Tuning a minibinder against acetolactate synthase

The binder covers a patch of acetolactate synthase, from Gammaproteobacteria, where a helix lies beside beta strands. The helix presents acidic and basic side chains, a strand offers backbone groups for hydrogen bonding, and both contribute hydrophobic residues.

Target sequence: MNASDPIISHRMQCRMDAEPAALERLCQVVRIRGFTIEKMQVQMGRGVLDIELTVKGERAVQMLASQLEKLQTVTGLTLGEERSTGQLQHSA

Starting minibinder, 81 residues long: MPREEEREIEREEERMRVLVTPPGPLGPDEERPRRRSLDRVRRDVMAQIRADPRQARTGARIFRELYRAITAIYRERAAEQ

The predicted pose of the binder on its target:
Amino acid sequence: MNASDPIISHRMQCRMDAEPAALERLCQVVRIRGFTIEKMQVQMGRGVLDIELTVKGERAVQMLASQLEKLQTVTGLTLGEERSTGQLQHSA
Amino acid sequence: MPREEEREIEREEERMRVLVTPPGPLGPDEERPRRRSLDRVRRDVMAQIRADPRQARTGARIFRELYRAITAIYRERAAEQ
């Protein structure tokens, strides 16, 4: 097993007020902080957005989480476990 | 080749522009800001794709999810009025 897998995805769950600009601000912060979104699922109910994100980046995901928590629309944020996706550049 | 990748990226960008076209069931008070919001997230997704063209399909999936969610937000606002 290669423990030095360079590709790390981070799962996050974010709860936001369902305001018109909330999702565009979320995406903006993720991009500005140097992360890319690999997966996004959004569910809406009773004026609340439940968002599951998978992001990838070289910077600490805790920094991104801290920035997202500063958004006025964010009412909750949880980091999931770090996961290695796809081992090695090539299996060969 | 790189030129084939550029054409694929351009096709994905055009598909996103077509999706931004308003669906028609919302009034102007909601359609204009919905379109503006979708256009902004489209630009963010395209920036991700242009930085790494291998992300084109991933970016398209993300945009479709944002499209659905943002449209639902505005539909709910219109229904509350």

Every structure and binding outcome here is computed, and none is measured.

At the start, binder helix 2 meets target Glu24 and Arg31, while helix 3 runs along target Met40, Val42 and Met44 and reaches target Leu23 and Pro20. Each mutant is compared with the parent sequence, the best design so far. Mutations are always in the binder, and target residues are labelled as such.

1. Flag on Glu30→Leu + Asp44→Glu: a predicted affinity gain. Glu44 keeps the salt bridge that aspartate makes with target Arg31 and, being one methylene longer, also lies against target Cys27 and Gln28. Position 30 has no lasting contact with either side chain, so the added reach is the likelier cause, although the mutations are not tested apart. Both enter the parent sequence.

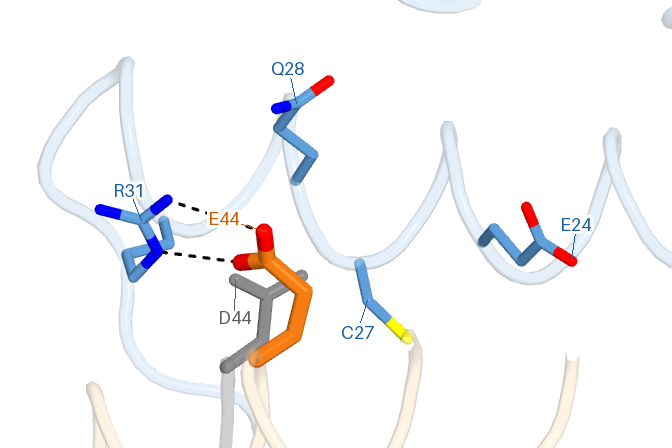
Asp44→Glu, with the old side chain gray, the new one orange, and target Glu24, Cys27, Gln28 and Arg31 blue. Each close-up shows one of several predicted models, with close polar atoms joined by dashes; the description keeps to bonds found in a majority of the models.

2. Think of Glu44→Asp + Ala47→Asp + Leu66→Ile as a downgrade to predicted binding. Asp44 retains the salt bridge but gives up target Cys27 and Gln28, and Asp47 finds no steady partner. Ile66, branched closer to the backbone than leucine, keeps target Met40 but loses target Leu23 and Cys27. Gln48 also loses its hydrogen bond to the backbone of target Ile37. The sparser interface probably explains the drop.

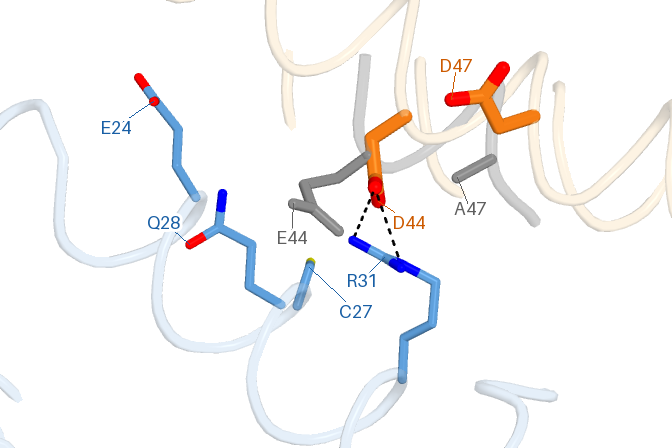
Glu44→Asp + Ala47→Asp near target Cys27, Gln28 and Arg31.

3. Glu44→Tyr + Ile62→Phe + Glu65→His is predicted to make a far looser binder than the parent sequence. Tyr44 reaches target Ile37 and Phe62 adds target Met40, but the salt bridge to target Arg31 disappears. So do the hydrogen bonds from position 65 and Arg68 to the backbone of target Val42. Aromatic bulk seems a poor exchange for these polar links.

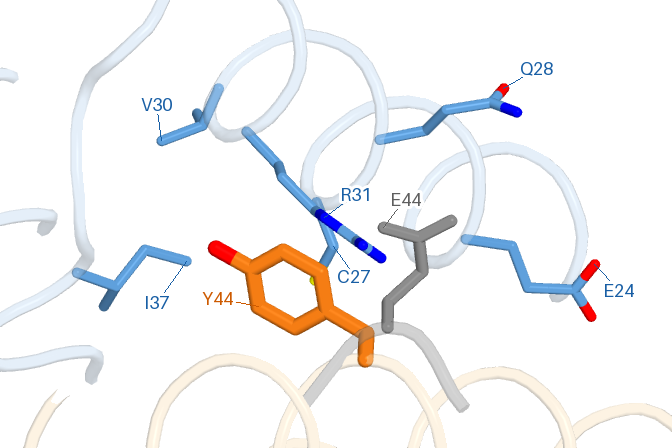
Glu44→Tyr among target Cys27, Arg31 and Ile37.

4. Relative to the parent sequence, Val18→Arg + Glu76→Gln is expected to bind about the same. Position 18, in helix 1, stays out of the interface. Gln76 rests against target Met44 as glutamate does, suggesting that this contact needs no charge. Neither mutation is kept.

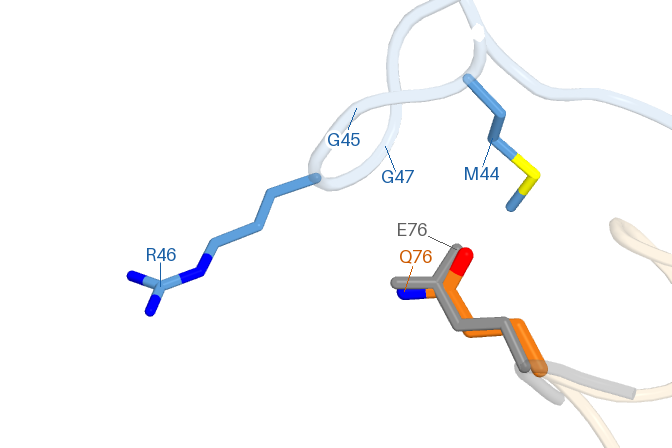
Glu76→Gln beside target Met44, Gly45, Arg46 and Gly47.

5. Predicted affinity for the Glu65→Tyr + Tyr74→Ile mutant goes down. Tyr65 still covers target Met40, Gln41 and Val42, but neither it nor Arg68 hydrogen-bonds to that valine's backbone. Ile74 preserves the contact with target Pro20. Gains elsewhere, including a hydrogen bond from Arg77 to the backbone of target Ala18, apparently fail to compensate.

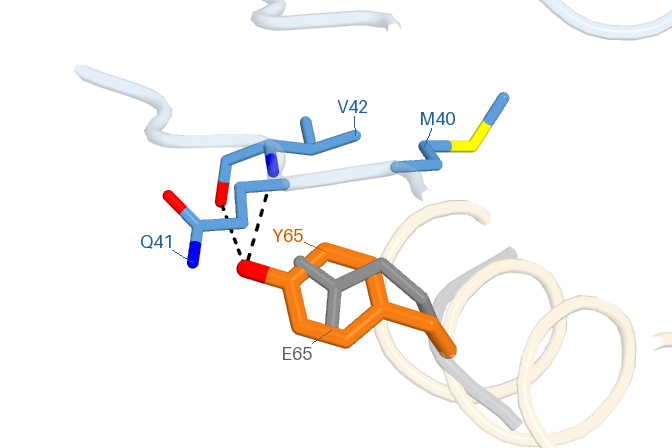
Glu65→Tyr alongside target Met40, Gln41 and Val42.

6. For Glu44→Asp + Arg77→Asn, computed affinity is much worse. The mutant cannot be placed reliably on the target, so its contacts offer no explanation. In the parent sequence, Glu44 spans target Cys27, Gln28 and Arg31, while Arg77 only grazes target Ala18, Glu19 and Pro20. Both side chains become shorter, and their effects cannot be separated.

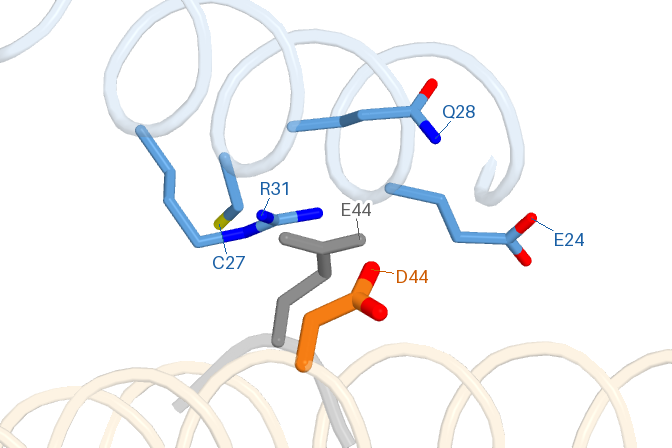
Glu44→Asp, with the mutant laid onto the parent's pose, near target Cys27, Gln28 and Arg31.

7. Flag on Ser37→Asn + Gln48→Leu + Ala72→Met: a predicted affinity loss. Leu48 touches target Arg31 and Ile37 but has no amide to hydrogen-bond with the latter's backbone. Asn37 trades serine's hydrogen bond to target Glu24 for one to the backbone of target Pro20. Met72 settles against target Met44, while Glu44 slips off target Cys27. Losing the Gln48 amide is one plausible cause.

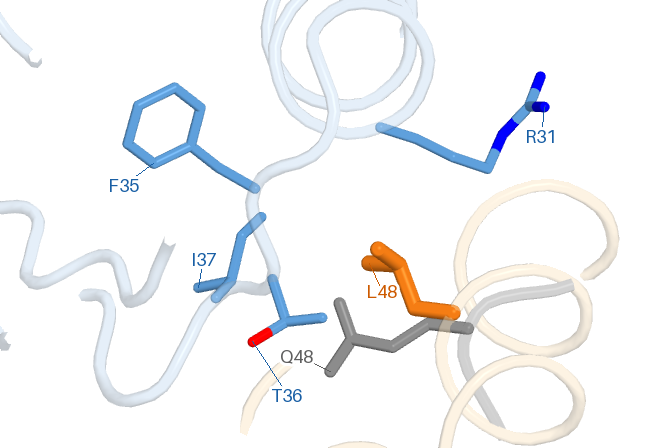
Gln48→Leu near target Arg31, Thr36 and Ile37.

8. Think of Gln55→Gly + Ala69→Val + Ala72→Gly as neutral for predicted binding. Val69 extends beyond alanine's contact with target Val42 to target Leu23, Met44 and Leu49. However, Ile73 and Glu76 let go of target Met44, and Gly55 loses a faint touch on target Thr36. Gains and losses may cancel, and the parent sequence stays.

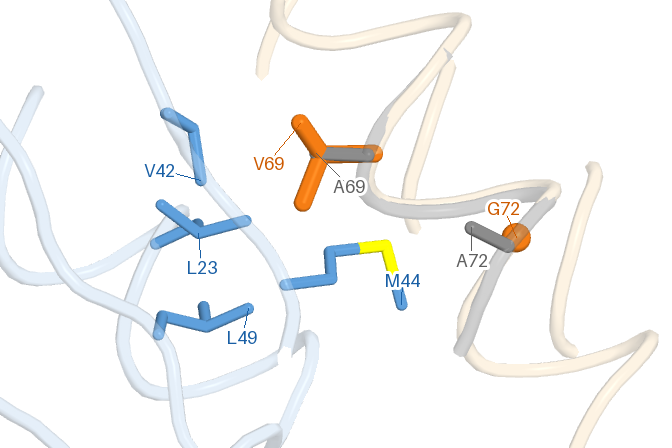
Ala69→Val + Ala72→Gly facing target Leu23, Val42, Met44 and Leu49.

9. Glu65→Arg + Ala72→Phe is predicted to make a looser binder. Arg65, longer and opposite in charge, hydrogen-bonds to the backbone of target Met40 instead of target Val42, and Arg68 loses its bond to that valine too. Phe72 meets target Met44 as Ile73 and Glu76 leave it, so the ring may simply replace existing contacts.

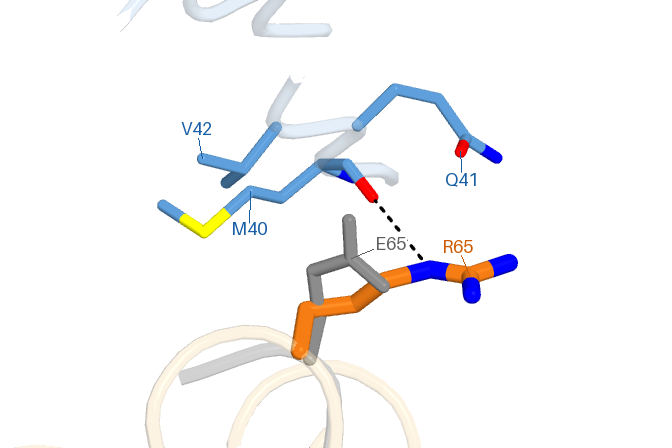
Glu65→Arg beside target Met40, Gln41 and Val42.

10. Relative to the parent sequence, Ser37→Gly + Gln48→Met + Leu66→Asn is expected to bind far worse. No dependable complex emerges, leaving only inference from the parent's structure. Asn66 puts a polar amide where leucine nestles among target Leu23, Cys27 and Met40. Met48 cannot reproduce glutamine's hydrogen bond, and glycine may loosen helix 2.

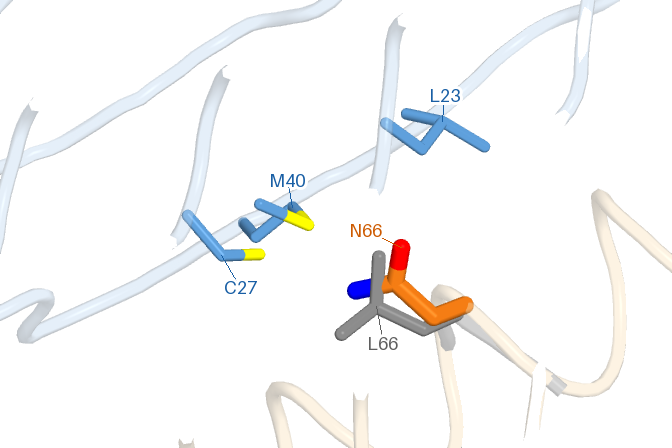
Leu66→Asn, with the mutant laid onto the parent's pose, among target Leu23, Cys27 and Met40.

11. Predicted affinity for the Gly24→Pro + Ser37→Ala + Ala47→Leu mutant goes up. Ala37 exchanges a hydrogen bond to target Glu24 for nonpolar contact with target Pro20, and alanine generally favors a helix. Leu47 lies against target Arg31, which Ala47 only brushes. The binder's new Pro24 has no steady target contact but may stiffen its loop. Credit cannot be divided, and all three enter the parent sequence.

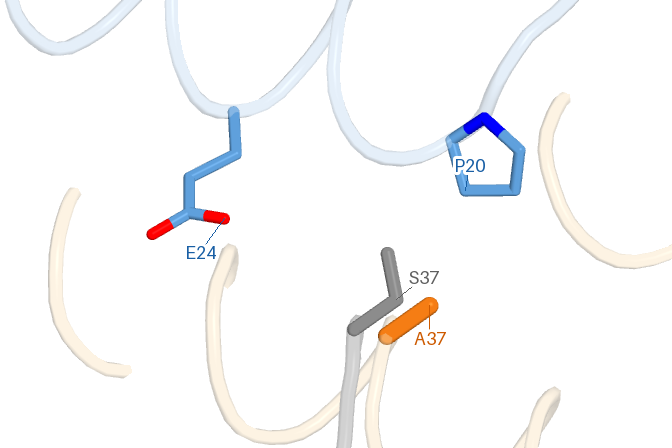
Ser37→Ala near target Pro20 and Glu24.

12. For Pro33→Gly + Leu47→Ala + Thr58→Ile, computed affinity worsens. Ala47 still meets target Arg31, and Ile58 meets target Glu38 as threonine does, so the mutated sites' contacts explain little. Elsewhere, Gln55 parts from target Thr36 and Glu65 from target Met40. Extra flexibility at position 33, or a hydrophobic side chain beside the target's glutamate, could contribute.

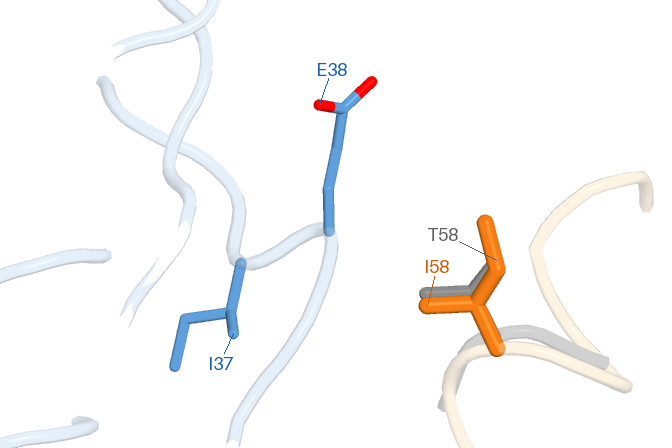
Thr58→Ile next to target Ile37 and Glu38.

13. Flag on Leu47→Ala + Ile49→Val + Glu76→Gln: little change in predicted affinity. Ala47 maintains contact with target Arg31, Gln76 maintains it with target Met44, and position 49 remains outside the interface. This suggests that leucine at 47 is not essential to the gain in mutant 11. The parent sequence is unchanged.

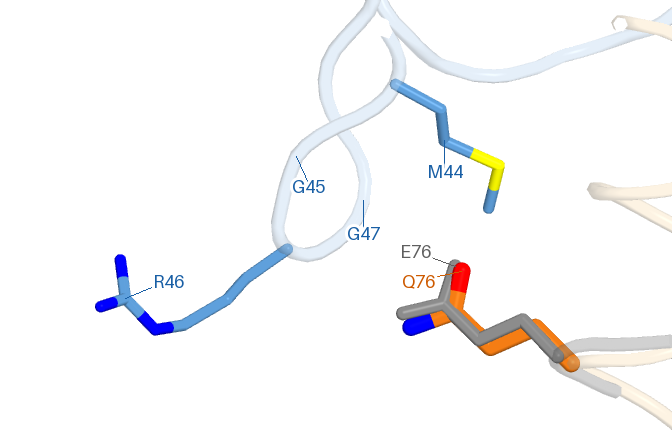
Glu76→Gln near target Met44 and Arg46.

14. Think of Glu44→Asp + Leu47→Ala + Glu65→Gln as a large downgrade to predicted binding. Asp44 holds the salt bridge to target Arg31 but loses glutamate's hydrogen bond and close fit with target Gln28. Ala47 drops out of contact, and Arg40 no longer leans on target Glu24. Gln65 keeps glutamate's contacts, so suspicion falls on helix 2, though the missing charge at 65 may matter too.

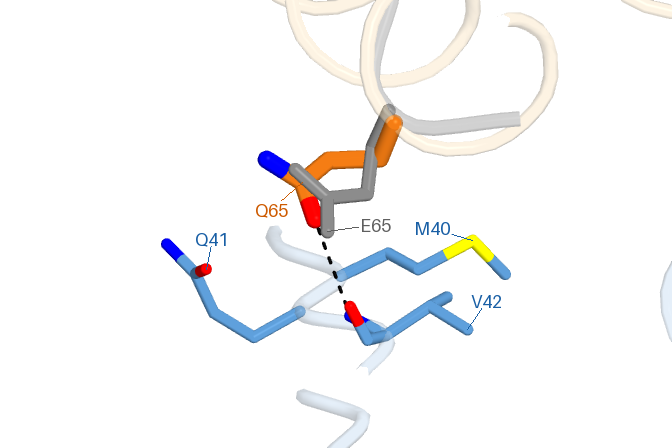
Glu65→Gln alongside target Met40, Gln41 and Val42.

15. Leu47→Glu + Ala69→Trp + Glu76→Asp is predicted to make a much looser binder. Glu47 touches target Arg31 without forming a salt bridge, and the shorter Asp76 scarcely reaches target Met44. Trp69 spreads over target Val42, Gln43 and Met44 and hydrogen-bonds to the valine's backbone. These contacts do not explain so large a loss, though tryptophan may be too bulky for helix 3 to sit well.

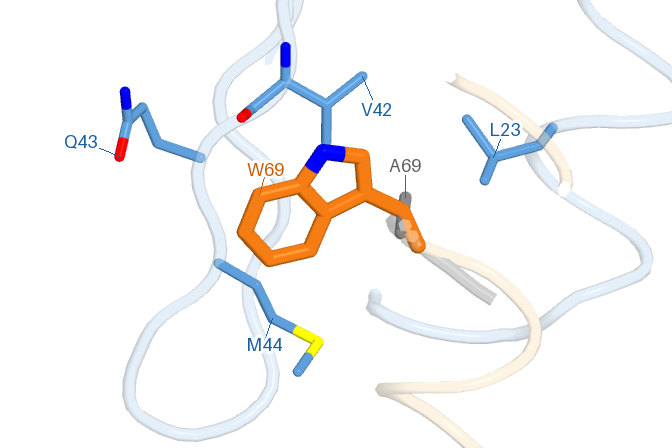
Ala69→Trp facing target Leu23, Val42, Gln43 and Met44.

16. Relative to the parent sequence, Arg40→Gln + Glu44→Met + Arg68→Leu is expected to bind worse. Gln40 stays against target Glu24. Met44 finds nonpolar contact with target Cys27 and Ile37 but forfeits the salt bridge to target Arg31 and the hydrogen bond to target Gln28. Leu68 cannot make arginine's bond to the backbone of target Val42. The polar losses probably outweigh the new packing.

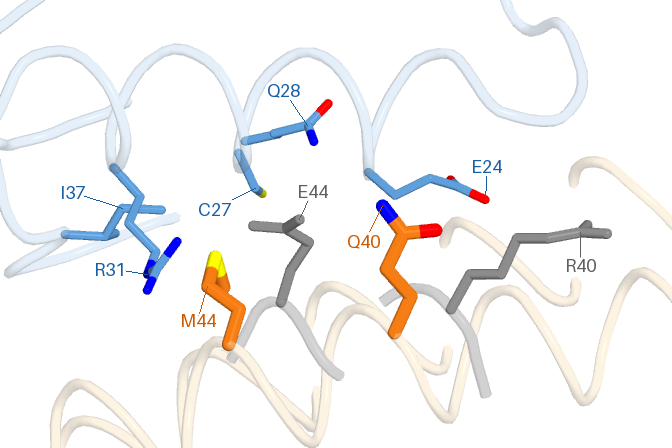
Glu44→Met + Arg40→Gln near target Glu24, Cys27, Arg31 and Ile37.

17. Predicted affinity for the Glu44→Gln + Leu47→Asp mutant falls sharply. Glutamine matches glutamate's length and removes a like charge near target Glu24, yet it only skims the target helix, with no salt bridge. Asp47 does not pick up target Arg31, and Gln48 detaches from target Thr36 and Ile37. Length alone seems insufficient at 44, although Asp47 may share the blame: it also accompanies the loss of Gln48's hydrogen bond in mutant 2.

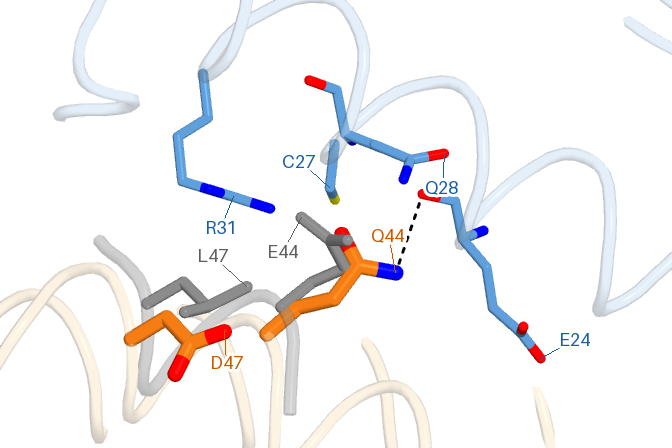
Glu44→Gln + Leu47→Asp opposite target Glu24, Cys27, Gln28 and Arg31.

18. For Glu44→Leu + Glu65→Asp, computed affinity worsens greatly. Leu44 sits against target Cys27 and Gln28 but can supply neither a salt bridge nor a side-chain hydrogen bond. Asp65 keeps the bond to the backbone of target Val42 while losing contact with target Met40 and Gln41. Each replacement appears to do only part of glutamate's job.

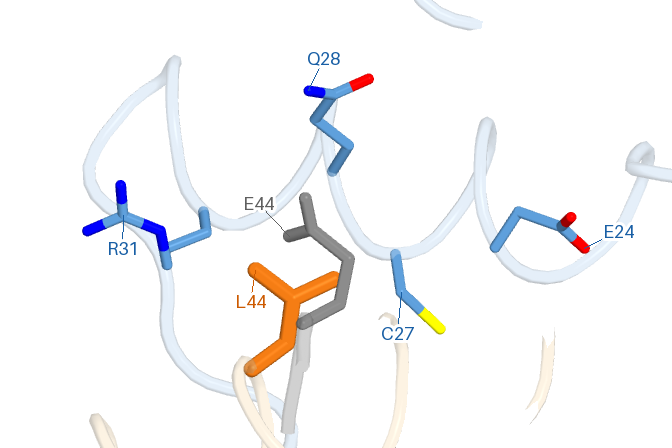
Glu44→Leu beside target Cys27, Gln28 and Arg31.

19. Flag on Glu44→Phe + Gln48→Tyr + Ile62→Tyr: a large predicted affinity loss. The mutant's placement is too uncertain to read contacts from. In the parent sequence, Glu44 pairs with target Arg31, while Gln48 and Ile62 converge on target Ile37. Large rings here would plausibly crowd the interface and disrupt its polar links.

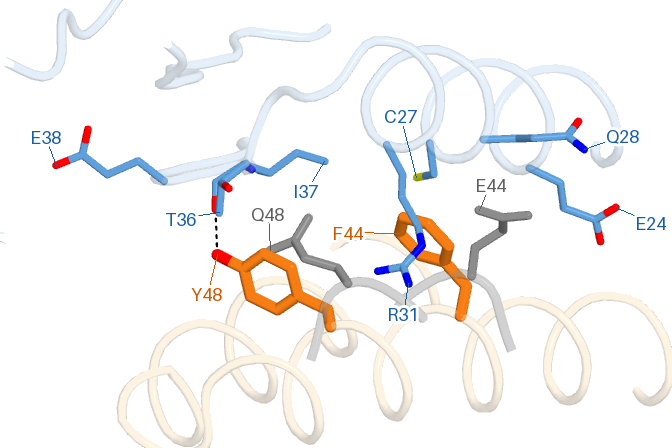
Gln48→Tyr + Glu44→Phe with target Gln28, Arg31, Thr36 and Ile37.

The best design is mutant 11, which carries Gly24→Pro + Glu30→Leu + Ser37→Ala + Asp44→Glu + Ala47→Leu relative to the start. It is predicted to bind better than the starting design, with a confidently modelled interface.

Final sequence: MPREEEREIEREEERMRVLVTPPPPLGPDLERPRRRALDRVRREVMLQIRADPRQARTGARIFRELYRAITAIYRERAAEQ

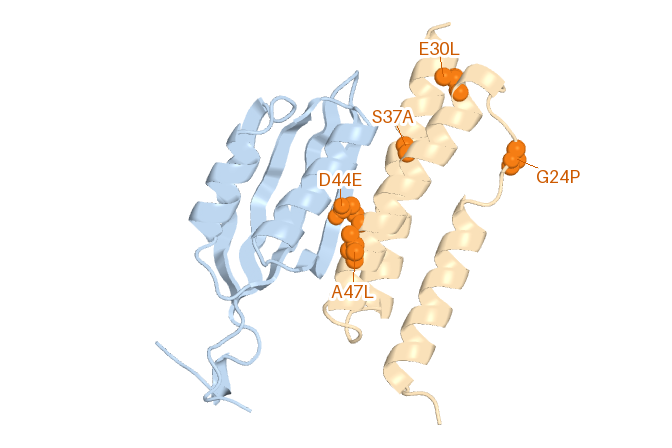
The whole final complex, with the target pale blue, the binder pale orange, and side chains that differ from the start as orange spheres.

Against the target helix, the predictions favor glutamate at binder position 44, with the charge to pair with target Arg31 and the length to reach target Gln28. Along the strand, they favor Gln48 bonding to the backbone of target Ile37, and Glu65 and Arg68 bonding to that of target Val42. Every mutant that gives up one of these residues fares worse, though always with other mutations present.

Around these polar links, the predictions favor nonpolar side chains of moderate size: Leu66 against target Leu23, Cys27 and Met40, Ile62 against target Ile37, and alanine or valine at 69. The best design also sets Ala37 against target Pro20, and the unvaried Ile73 against target Pro20, Met44 and Leu49. Position 47 can accept leucine or alanine, and 76 glutamate or glutamine. The combined mutants argue against acidic residues at 47, a polar residue at 66, and aromatic rings at 44, 48, 62, 65 or 69, and above all against trading a salt bridge or a hydrogen bond to the target backbone for extra bulk.